The surface this nanobody covers is formed mainly by two helices of acylphosphatase from Geotalea uraniireducens. One helix presents arginines, the other aspartates, and both contribute aromatic side chains.

Target sequence: MKIRAMVTVKGMVQGVNFRRYTQQTAMRFNVSGWVKNLPNGSVAGCFEGEENDVAALIDWCRQGPGSARVSGVEVERGEFTGEFDDFHIAY

Starting nanobody: QLQLVESGGGLVQAGGSMRLSCAASGFSDIVEVGWHRQAPGKQRELVAKIYHSVTKYDDSVKGRFTISRDNTKNTVYLQMNSLKVEDTAVYYCAADAFRDGDLHRYWGQGTQVTVSS

In silico complex, binder last:
């Protein structure tokens, strides 16, 4: 089953390549969508794909790369749209 | 140093079973681990992979092979049941891990699996 998840990643997650790490991991997990930095210091994202693949990417975000300090991940589940064909860094 | 060590290969009769092991050391940011195989005269192909709790299989081995992970030993296994002569190949462990901000694939040396009729 394909799903859509809107996420907000909180913590020390900007200026540490978090979006680049997320993009490469998403492509490996066959998850499409985007991530971007928010003015408040968080990283927002939209993840679409198979439910277990999206869940794996969200769990990866909770850990984050060694350069980041993730304090929390907020998730809002939505309906799959199919509007994305890759995973990109948005601005 | 980053190292992947495969073990468990050898000779087995068709219909038999074998378990391969892949021990990983020195990795800090593994994203996924997989088993690939290369039969004589063919390209190396994915057999199975595991990331987080997700497993994926090539159709040719689905229902016969099982990939699993032992987190306490940093080791990934490939249980191969109902082996066929067509499964004869060198089996390679691969780990996808971040290094210097980029995702890289690392390979083990391979272990030979030979299935005889």
């Amino acid at each position: 089953m394909k799903i859509r998840a809107m996420v907000t990643v909180k913590g020390m997650v900007q200026g540490v390549n978090f979006r680049r790490y997320t993009q490469q991991t998403a492509m490996r997990f066959n998850v499409s969508g985007w991530v971007k930095n928010l003015p408040n210091g968080s990283v927002a994202g939209c993840f679409e794909g198979e439910e277990n693949d999206v869940a794996a990417l969200i769990d990866w975000c909770r850990q984050g790369p060694g350069s980041a300090r993730v304090s929390g991940v907020e998730v809002e589940r939505g309906e799959f749209t199919g509007e994305f064909d890759d995973f990109h860094i948005a601005y | 140093q980053l190292q992947l060590v495969e073990s468990g290969g050898g000779l087995v009769q068709a219909g038999g079973s074998m378990r391969l092991s892949c021990a990983a050391s020195g990795f800090s940011d593994i994203v996924e681990v997989g088993w690939h195989r290369q039969a004589p005269g063919k390209q190396r192909e994915l057999v199975a992979k595991i990331y987080h709790s997700v497993t994926k299989y090539d159709d040719s081995v689905k229902g016969r092979f099982t990939i699993s992970r032992d987190n306490t030993k940093n080791t990934v296994y490939l249980q191969m049941n109902s082996l066929k002569v067509e499964d004869t190949a060198v089996y390679y462990c691969a780990a996808d891990a971040f290094r210097d901000g980029d995702l890289h694939r690392y390979w083990g040396q391979g272990t030979q699996v030979t299935v005889s009729s």

All structures here are computed, and every change in binding is a model's judgement of the interface, not a measurement. Residues are numbered sequentially along each chain, not by an antibody scheme. Each mutant is made from and compared with the parent sequence, the best design so far.

## Mutant 1: V31E/D96E

Is predicted binding for V31E/D96E better, worse or tied?

Result: Far worse. In the parent sequence, binder Val31 in CDR1 rests against target Phe29, and binder Asp96 in CDR3 forms a salt bridge with target Arg28. The mutant cannot be placed reliably, so its contacts are unknown. A charge beside the Phe29 ring may be costly, but the two mutations cannot be judged separately.

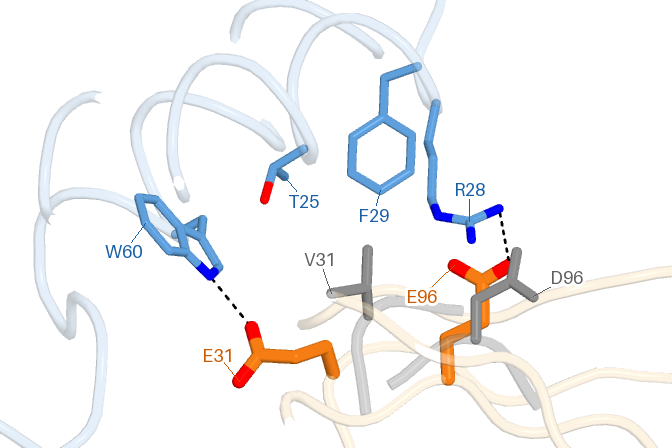
V31E/D96E near target Arg28, Phe29 and Trp60, with old side chains gray, new ones orange and target residues blue. Here and below, any dashes link polar atoms that lie close in one sampled model; the text follows the consensus of the predictions, so the two can differ.

## Mutant 2: Y51A/D96W

If we introduce Y51A/D96W, does predicted binding go down?

Result: Yes, slightly. Binder Tyr51 in CDR2 touches target Phe29 and Ala56 and hydrogen-bonds to target Asp53; alanine keeps only the Phe29 contact. Binder Trp96 still lies against target Arg28, without the salt bridge. Binder His52 loses its hydrogen bond to target Asp59, but binder Ser53 gains one and binder Asp29 reaches target Pro65 and Gly66, which may soften the losses.

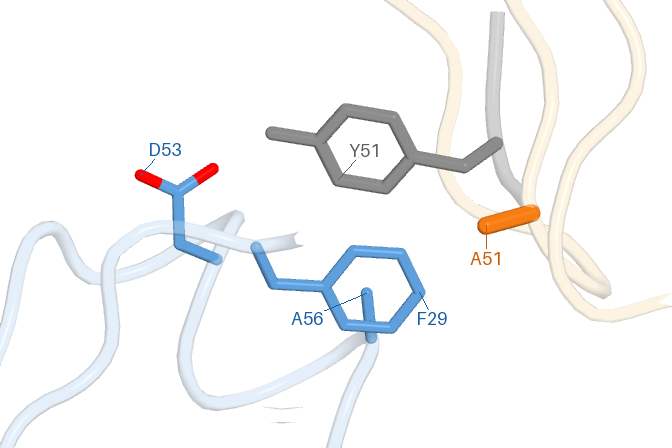
Y51A with target Phe29, Asp53 and Ala56.

## Mutant 3: Y51I/H52F

Consider Y51I/H52F. Does it raise, lower or preserve predicted binding?

Result: Lowers it. Binder Ile51 keeps target Phe29 but gives up Ala56 and the hydrogen bond to Asp53. At binder position 52, phenylalanine trades histidine's hydrogen bond for contact across target Phe29, Asp59, Trp60 and Gln63. This broader packing apparently fails to cover the losses.

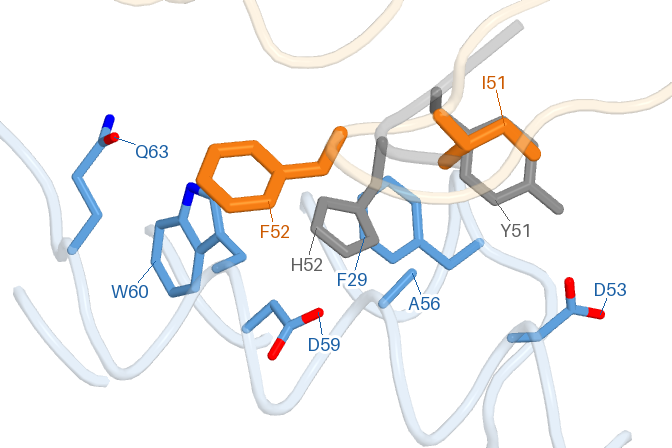
Y51I/H52F with target Phe29, Asp53, Asp59, Trp60 and Gln63.

## Mutant 4: E32L/Y51G

Which describes the prediction for E32L/Y51G: better, worse or a tie?

Result: Better. Binder Glu32 lies against target Arg28, whereas Leu32 meets target Phe29, a natural partner for a nonpolar side chain. Binder Gly51 makes no lasting contact, but binder Val31 and His52 now reach target Trp60, and binder Asp29 bonds to the backbone of target Gly66. Removing the bulky tyrosine may let the loops settle closer. This becomes the parent sequence.

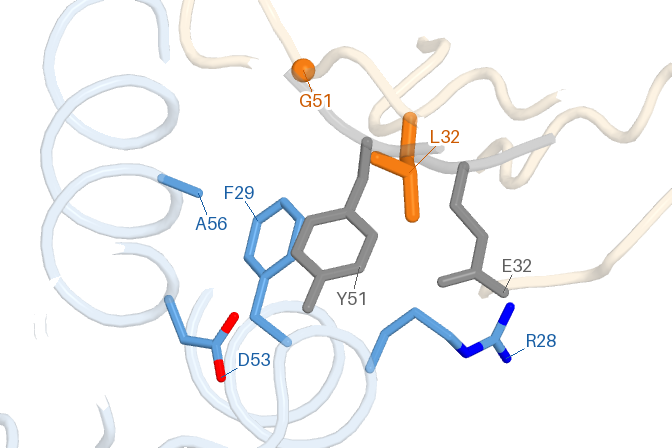
E32L/Y51G with target Arg28, Phe29, Asp53 and Ala56.

## Mutant 5: D96Q/D102Y

Does modelled binding drop with D96Q/D102Y?

Result: Yes, steeply. Binder Asp96 and Asp102 pair with target Arg28 and Arg20, respectively, and both replacements are uncharged. The model finds no dependable arrangement for the mutant, plausibly because CDR3 no longer matches the positive charge of this helix.

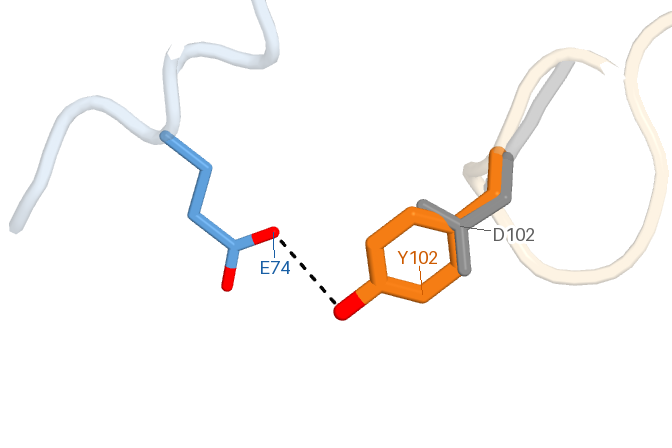
D102Y with target Glu74, the old binder overlaid on the new pose.

## Mutant 6: L32M/H52F

Does L32M/H52F raise, lower or preserve computed binding?

Result: Raises it. Binder Met32 keeps leucine's contact with target Phe29. Binder Phe52 lies against target Asp59 and Gln63, as histidine does, though not against Trp60, and the backbones of binder Phe52 and Val54 gain hydrogen bonds to Asp59. CDR2 may be better seated. H52F also appears in the poorer mutant 3, so its value may depend on its neighbours. Both mutations are carried forward.

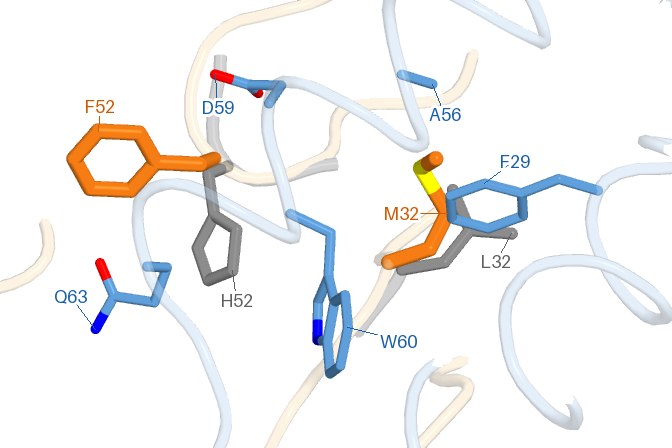
L32M/H52F with target Phe29, Asp59, Trp60 and Gln63.

## Mutant 7: G51A/R105E

Is G51A/R105E predicted to be better, worse or tied?

Result: Worse. Binder Glu105 replaces a like-charge encounter with target Arg28 by a salt bridge, and binder Ala51 reaches target Phe29. However, binder Val31 leaves target Trp60, and binder Phe52 and Ser53 lose their backbone bonds to target Asp59. Even a methyl group at position 51 may displace CDR2, although R105E could share the blame.

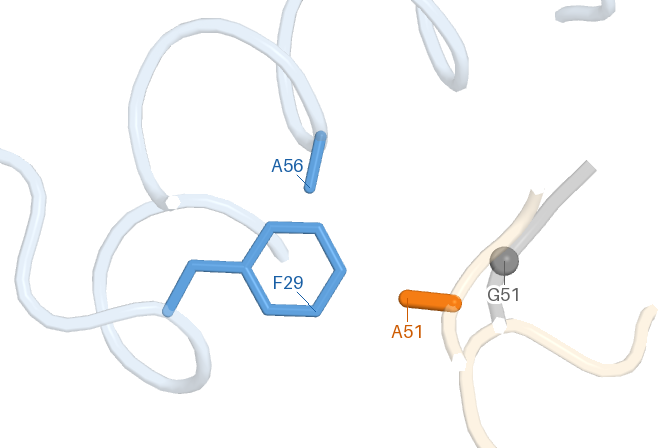
G51A with target Phe29 and Ala56.

## Mutant 8: F52N/S53R

If we make F52N/S53R, is binding expected to fall?

Result: Yes, it falls. Binder Asn52 bonds to the backbone of target Asp59 but lacks the ring's packing against Asp59 and Gln63. Binder Arg53 loses serine's side-chain hydrogen bond to Asp59, and binder Val54 loses its backbone bond there. No salt bridge forms in exchange, despite the arginine's opposite charge.

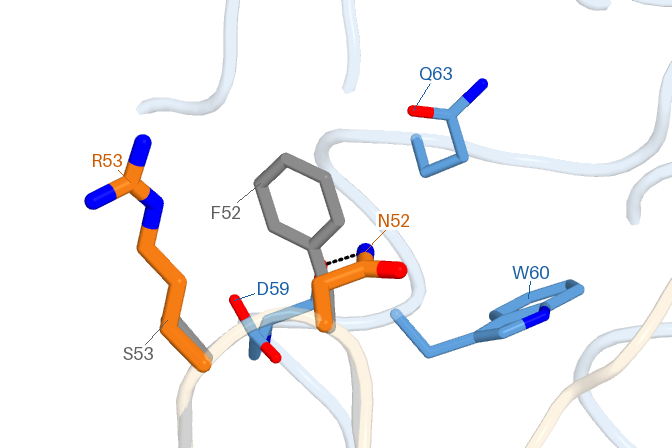
F52N/S53R with target Asp59, Trp60 and Gln63.

## Mutant 9: V31W/D96Q

Take V31W/D96Q. Is predicted binding raised, lowered or preserved?

Result: Lowered greatly. Binder Val31 fits against target Phe29 and Trp60, where tryptophan may be too large, and glutamine removes the charge that pairs binder Asp96 with target Arg28. Either could matter, but the modelled complex is too uncertain to show new contacts.

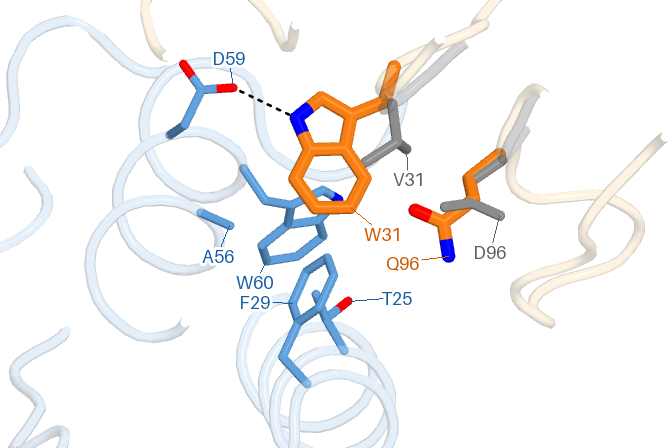
V31W/D96Q with target Thr25, Phe29 and Trp60, the old binder overlaid on the new pose.

## Mutant 10: F52Y/H104Q

Better, worse or a tie: what is predicted for F52Y/H104Q?

Result: About a tie. Binder Tyr52 reproduces phenylalanine's contacts with target Asp59 and Gln63, suggesting that the hydroxyl adds little. Binder position 104 only grazes target Arg28 with either side chain. The parent sequence stays as it is.

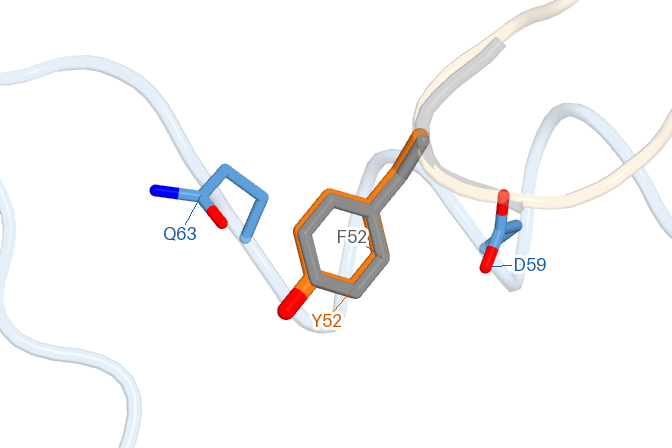
F52Y with target Asp59 and Gln63.

## Mutant 11: M32Q/H104S

Does introducing M32Q/H104S reduce predicted binding?

Result: No, it rises slightly. Binder Gln32 touches target Phe29 as methionine does, with a similar length and a more polar tip. Binder Ser104, like histidine, scarcely reaches target Arg28. The contacts do not explain the small gain. This is now the parent sequence.

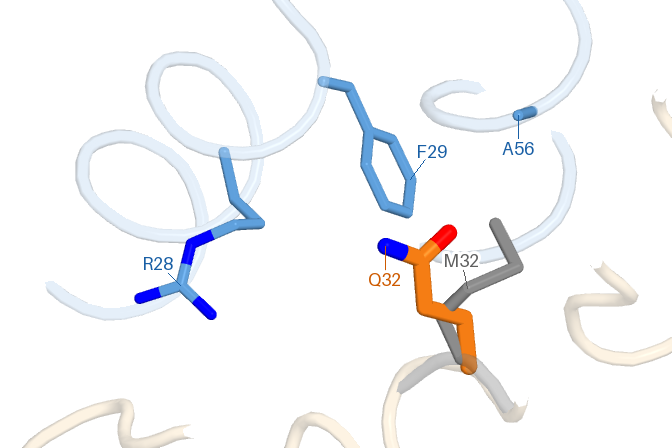
M32Q with target Arg28, Phe29 and Ala56.

## Mutant 12: D96Y/F98N

Does D96Y/F98N strengthen, weaken or preserve modelled binding?

Result: Weakens it sharply. In the parent sequence, binder Phe98 lies against target Tyr21 and Gln24, while binder Asp96 pairs with target Arg28. The mutant has no trustworthy placement. Losing the ring at 98 and the charge at 96 together probably leaves CDR3 poorly anchored.

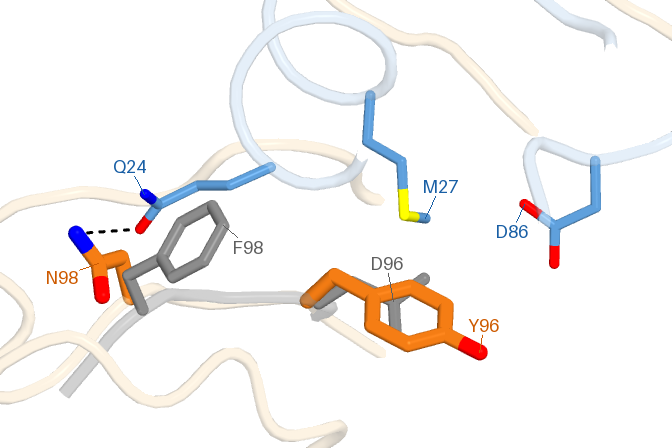
D96Y/F98N with target Gln24, Met27 and Asp86, the old binder overlaid on the new pose.

## Mutant 13: F52W/D102E

Does F52W/D102E come out better, worse or tied in the prediction?

Result: Slightly worse. Binder Trp52 still meets target Asp59 and Gln63, but loses the backbone bond to Asp59 and the Trp60 contact that Phe52 makes in the current parent sequence. Binder Glu102 keeps the salt bridge to target Arg20, while binder Gly101 loses its backbone bond to that arginine. Both larger side chains seem to preserve the chemistry at some cost in fit.

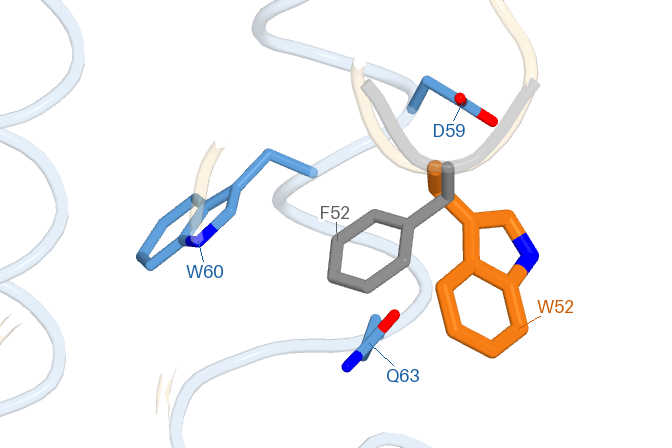
F52W with target Asp59, Trp60 and Gln63.

## Mutant 14: D96W/F98V

With D96W/F98V, does computed binding go down?

Result: Yes, a long way. The binder gives up the charge facing target Arg28 and the ring facing target Tyr21 and Gln24, and the model cannot settle on a complex. Mutant 2 carries D96W with only a slight loss, which points toward Phe98 as important, though the surrounding sequence differs.

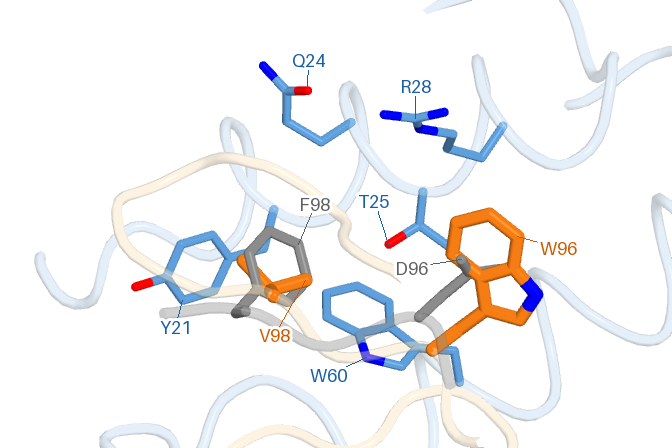
D96W/F98V with target Tyr21, Gln24 and Arg28.

## Mutant 15: L103H/R105D

Consider L103H/R105D. Is binding expected to rise, fall or hold?

Result: It falls a great deal. Binder Leu103 touches target Gln24 and Arg28, and its backbone bonds to Gln24. Histidine leaves Gln24 for target Thr25 and hydrogen-bonds to Arg28, which also gains a salt bridge from binder Asp105. Meanwhile, binder Val54, Thr55 and Lys56 lose their respective contacts with target Ala56, Asn52 and Asp53. The local gains may shift the nanobody at the expense of CDR2.

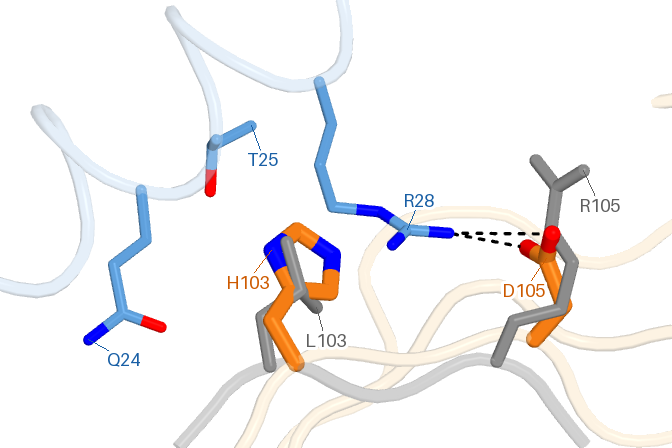
L103H/R105D with target Gln24, Thr25 and Arg28.

## Mutant 16: Q32V/F52Y

Is predicted binding better, worse or tied after Q32V/F52Y?

Result: Worse. Binder Val32 still touches target Phe29, and binder Tyr52 keeps target Asp59, Trp60 and Gln63, so the contacts offer no explanation. Because F52Y is tolerated in mutant 10, suspicion falls on valine, which is shorter than glutamine and branches next to the backbone.

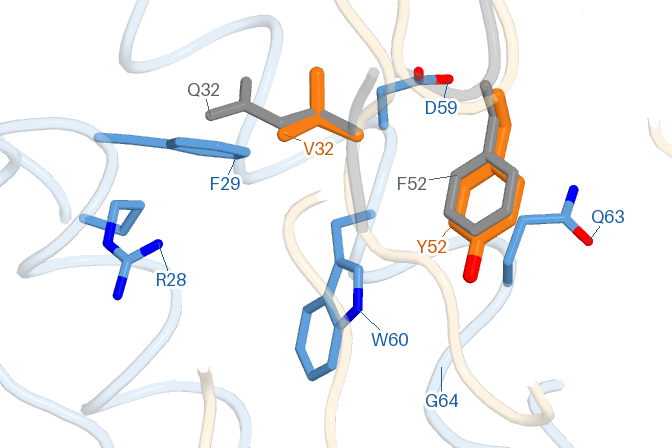
Q32V/F52Y with target Phe29, Asp59, Trp60 and Gln63.

## Mutant 17: F52Q/G101I

If we introduce F52Q/G101I, does modelled binding decline?

Result: Yes, it drops. Binder Gln52 stays against target Asp59 and Gln63 but loses Trp60 and the backbone bond to Asp59. Binder Ile101 leans on target Arg20 in place of glycine's backbone bond to it, while keeping the bond to target Gln24. A new backbone bond from binder Asp100 to target Tyr21 apparently does not compensate.

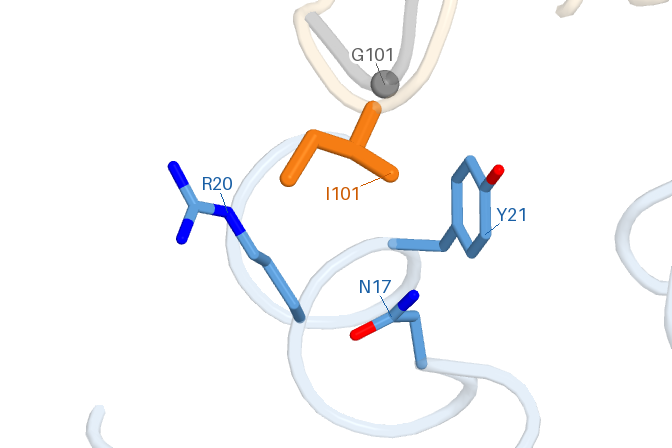
G101I with target Asn17, Arg20 and Tyr21.

## Mutant 18: Q32I/T55N

Does Q32I/T55N raise, lower or preserve predicted binding?

Result: Lowers it greatly. Binder Ile32 keeps target Phe29 and adds Arg28, and binder Asn55 retains the backbone bond to target Asn52. The contacts leave the drop unexplained. Isoleucine, like valine, branches next to the backbone and may suit position 32 poorly, but T55N cannot be ruled out.

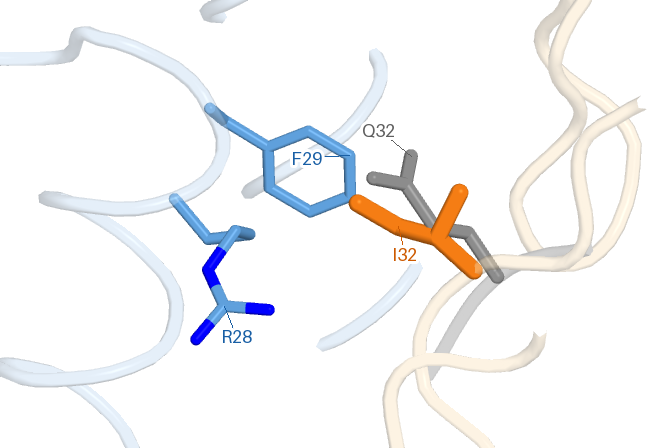
Q32I with target Arg28 and Phe29.

## What the predictions favor

The best design is mutant 11, which carries E32Q/Y51G/H52F/H104S relative to the start. Its predicted binding is far better than the starting nanobody's, and its interface is modelled with confidence.

Final sequence: QLQLVESGGGLVQAGGSMRLSCAASGFSDIVQVGWHRQAPGKQRELVAKIGFSVTKYDDSVKGRFTISRDNTKNTVYLQMNSLKVEDTAVYYCAADAFRDGDLSRYWGQGTQVTVSS

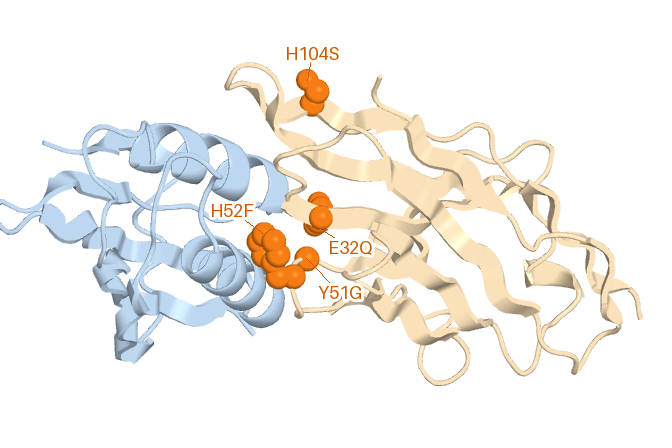
The final complex, with the target pale blue, the binder pale orange and side chains that differ from the start as orange spheres.

Every mutant changes two residues, so preferences at single positions are inferences. Against target Phe29 and Trp60, the predictions favor a compact, nonpolar valine at binder position 31. Beside it, position 32 meets Phe29 well with glutamine, methionine or leucine. In CDR2 they favor glycine at 51 and phenylalanine, or possibly tyrosine, at 52. Binder residues 52 to 54 then hydrogen-bond to target Asp59, and binder Lys56 pairs with target Asp53.

On the arginine-bearing helix, they favor acidic binder residues at 96 and 102, facing target Arg28 and Arg20. Binder Phe98 supplies a ring for target Tyr21 and Gln24, while binder Gly101 and the nonpolar Leu103 hold Gln24 through their backbones.

The predictions argue against charge or bulk at binder position 31, valine or isoleucine at 32, a side chain at 51, and loss of the ring at 52 or 98. They also caution against judging a mutation by one attractive contact: both mutants with an acid at binder position 105 gain a salt bridge to target Arg28, yet both lose CDR2 contacts and are predicted to bind less well.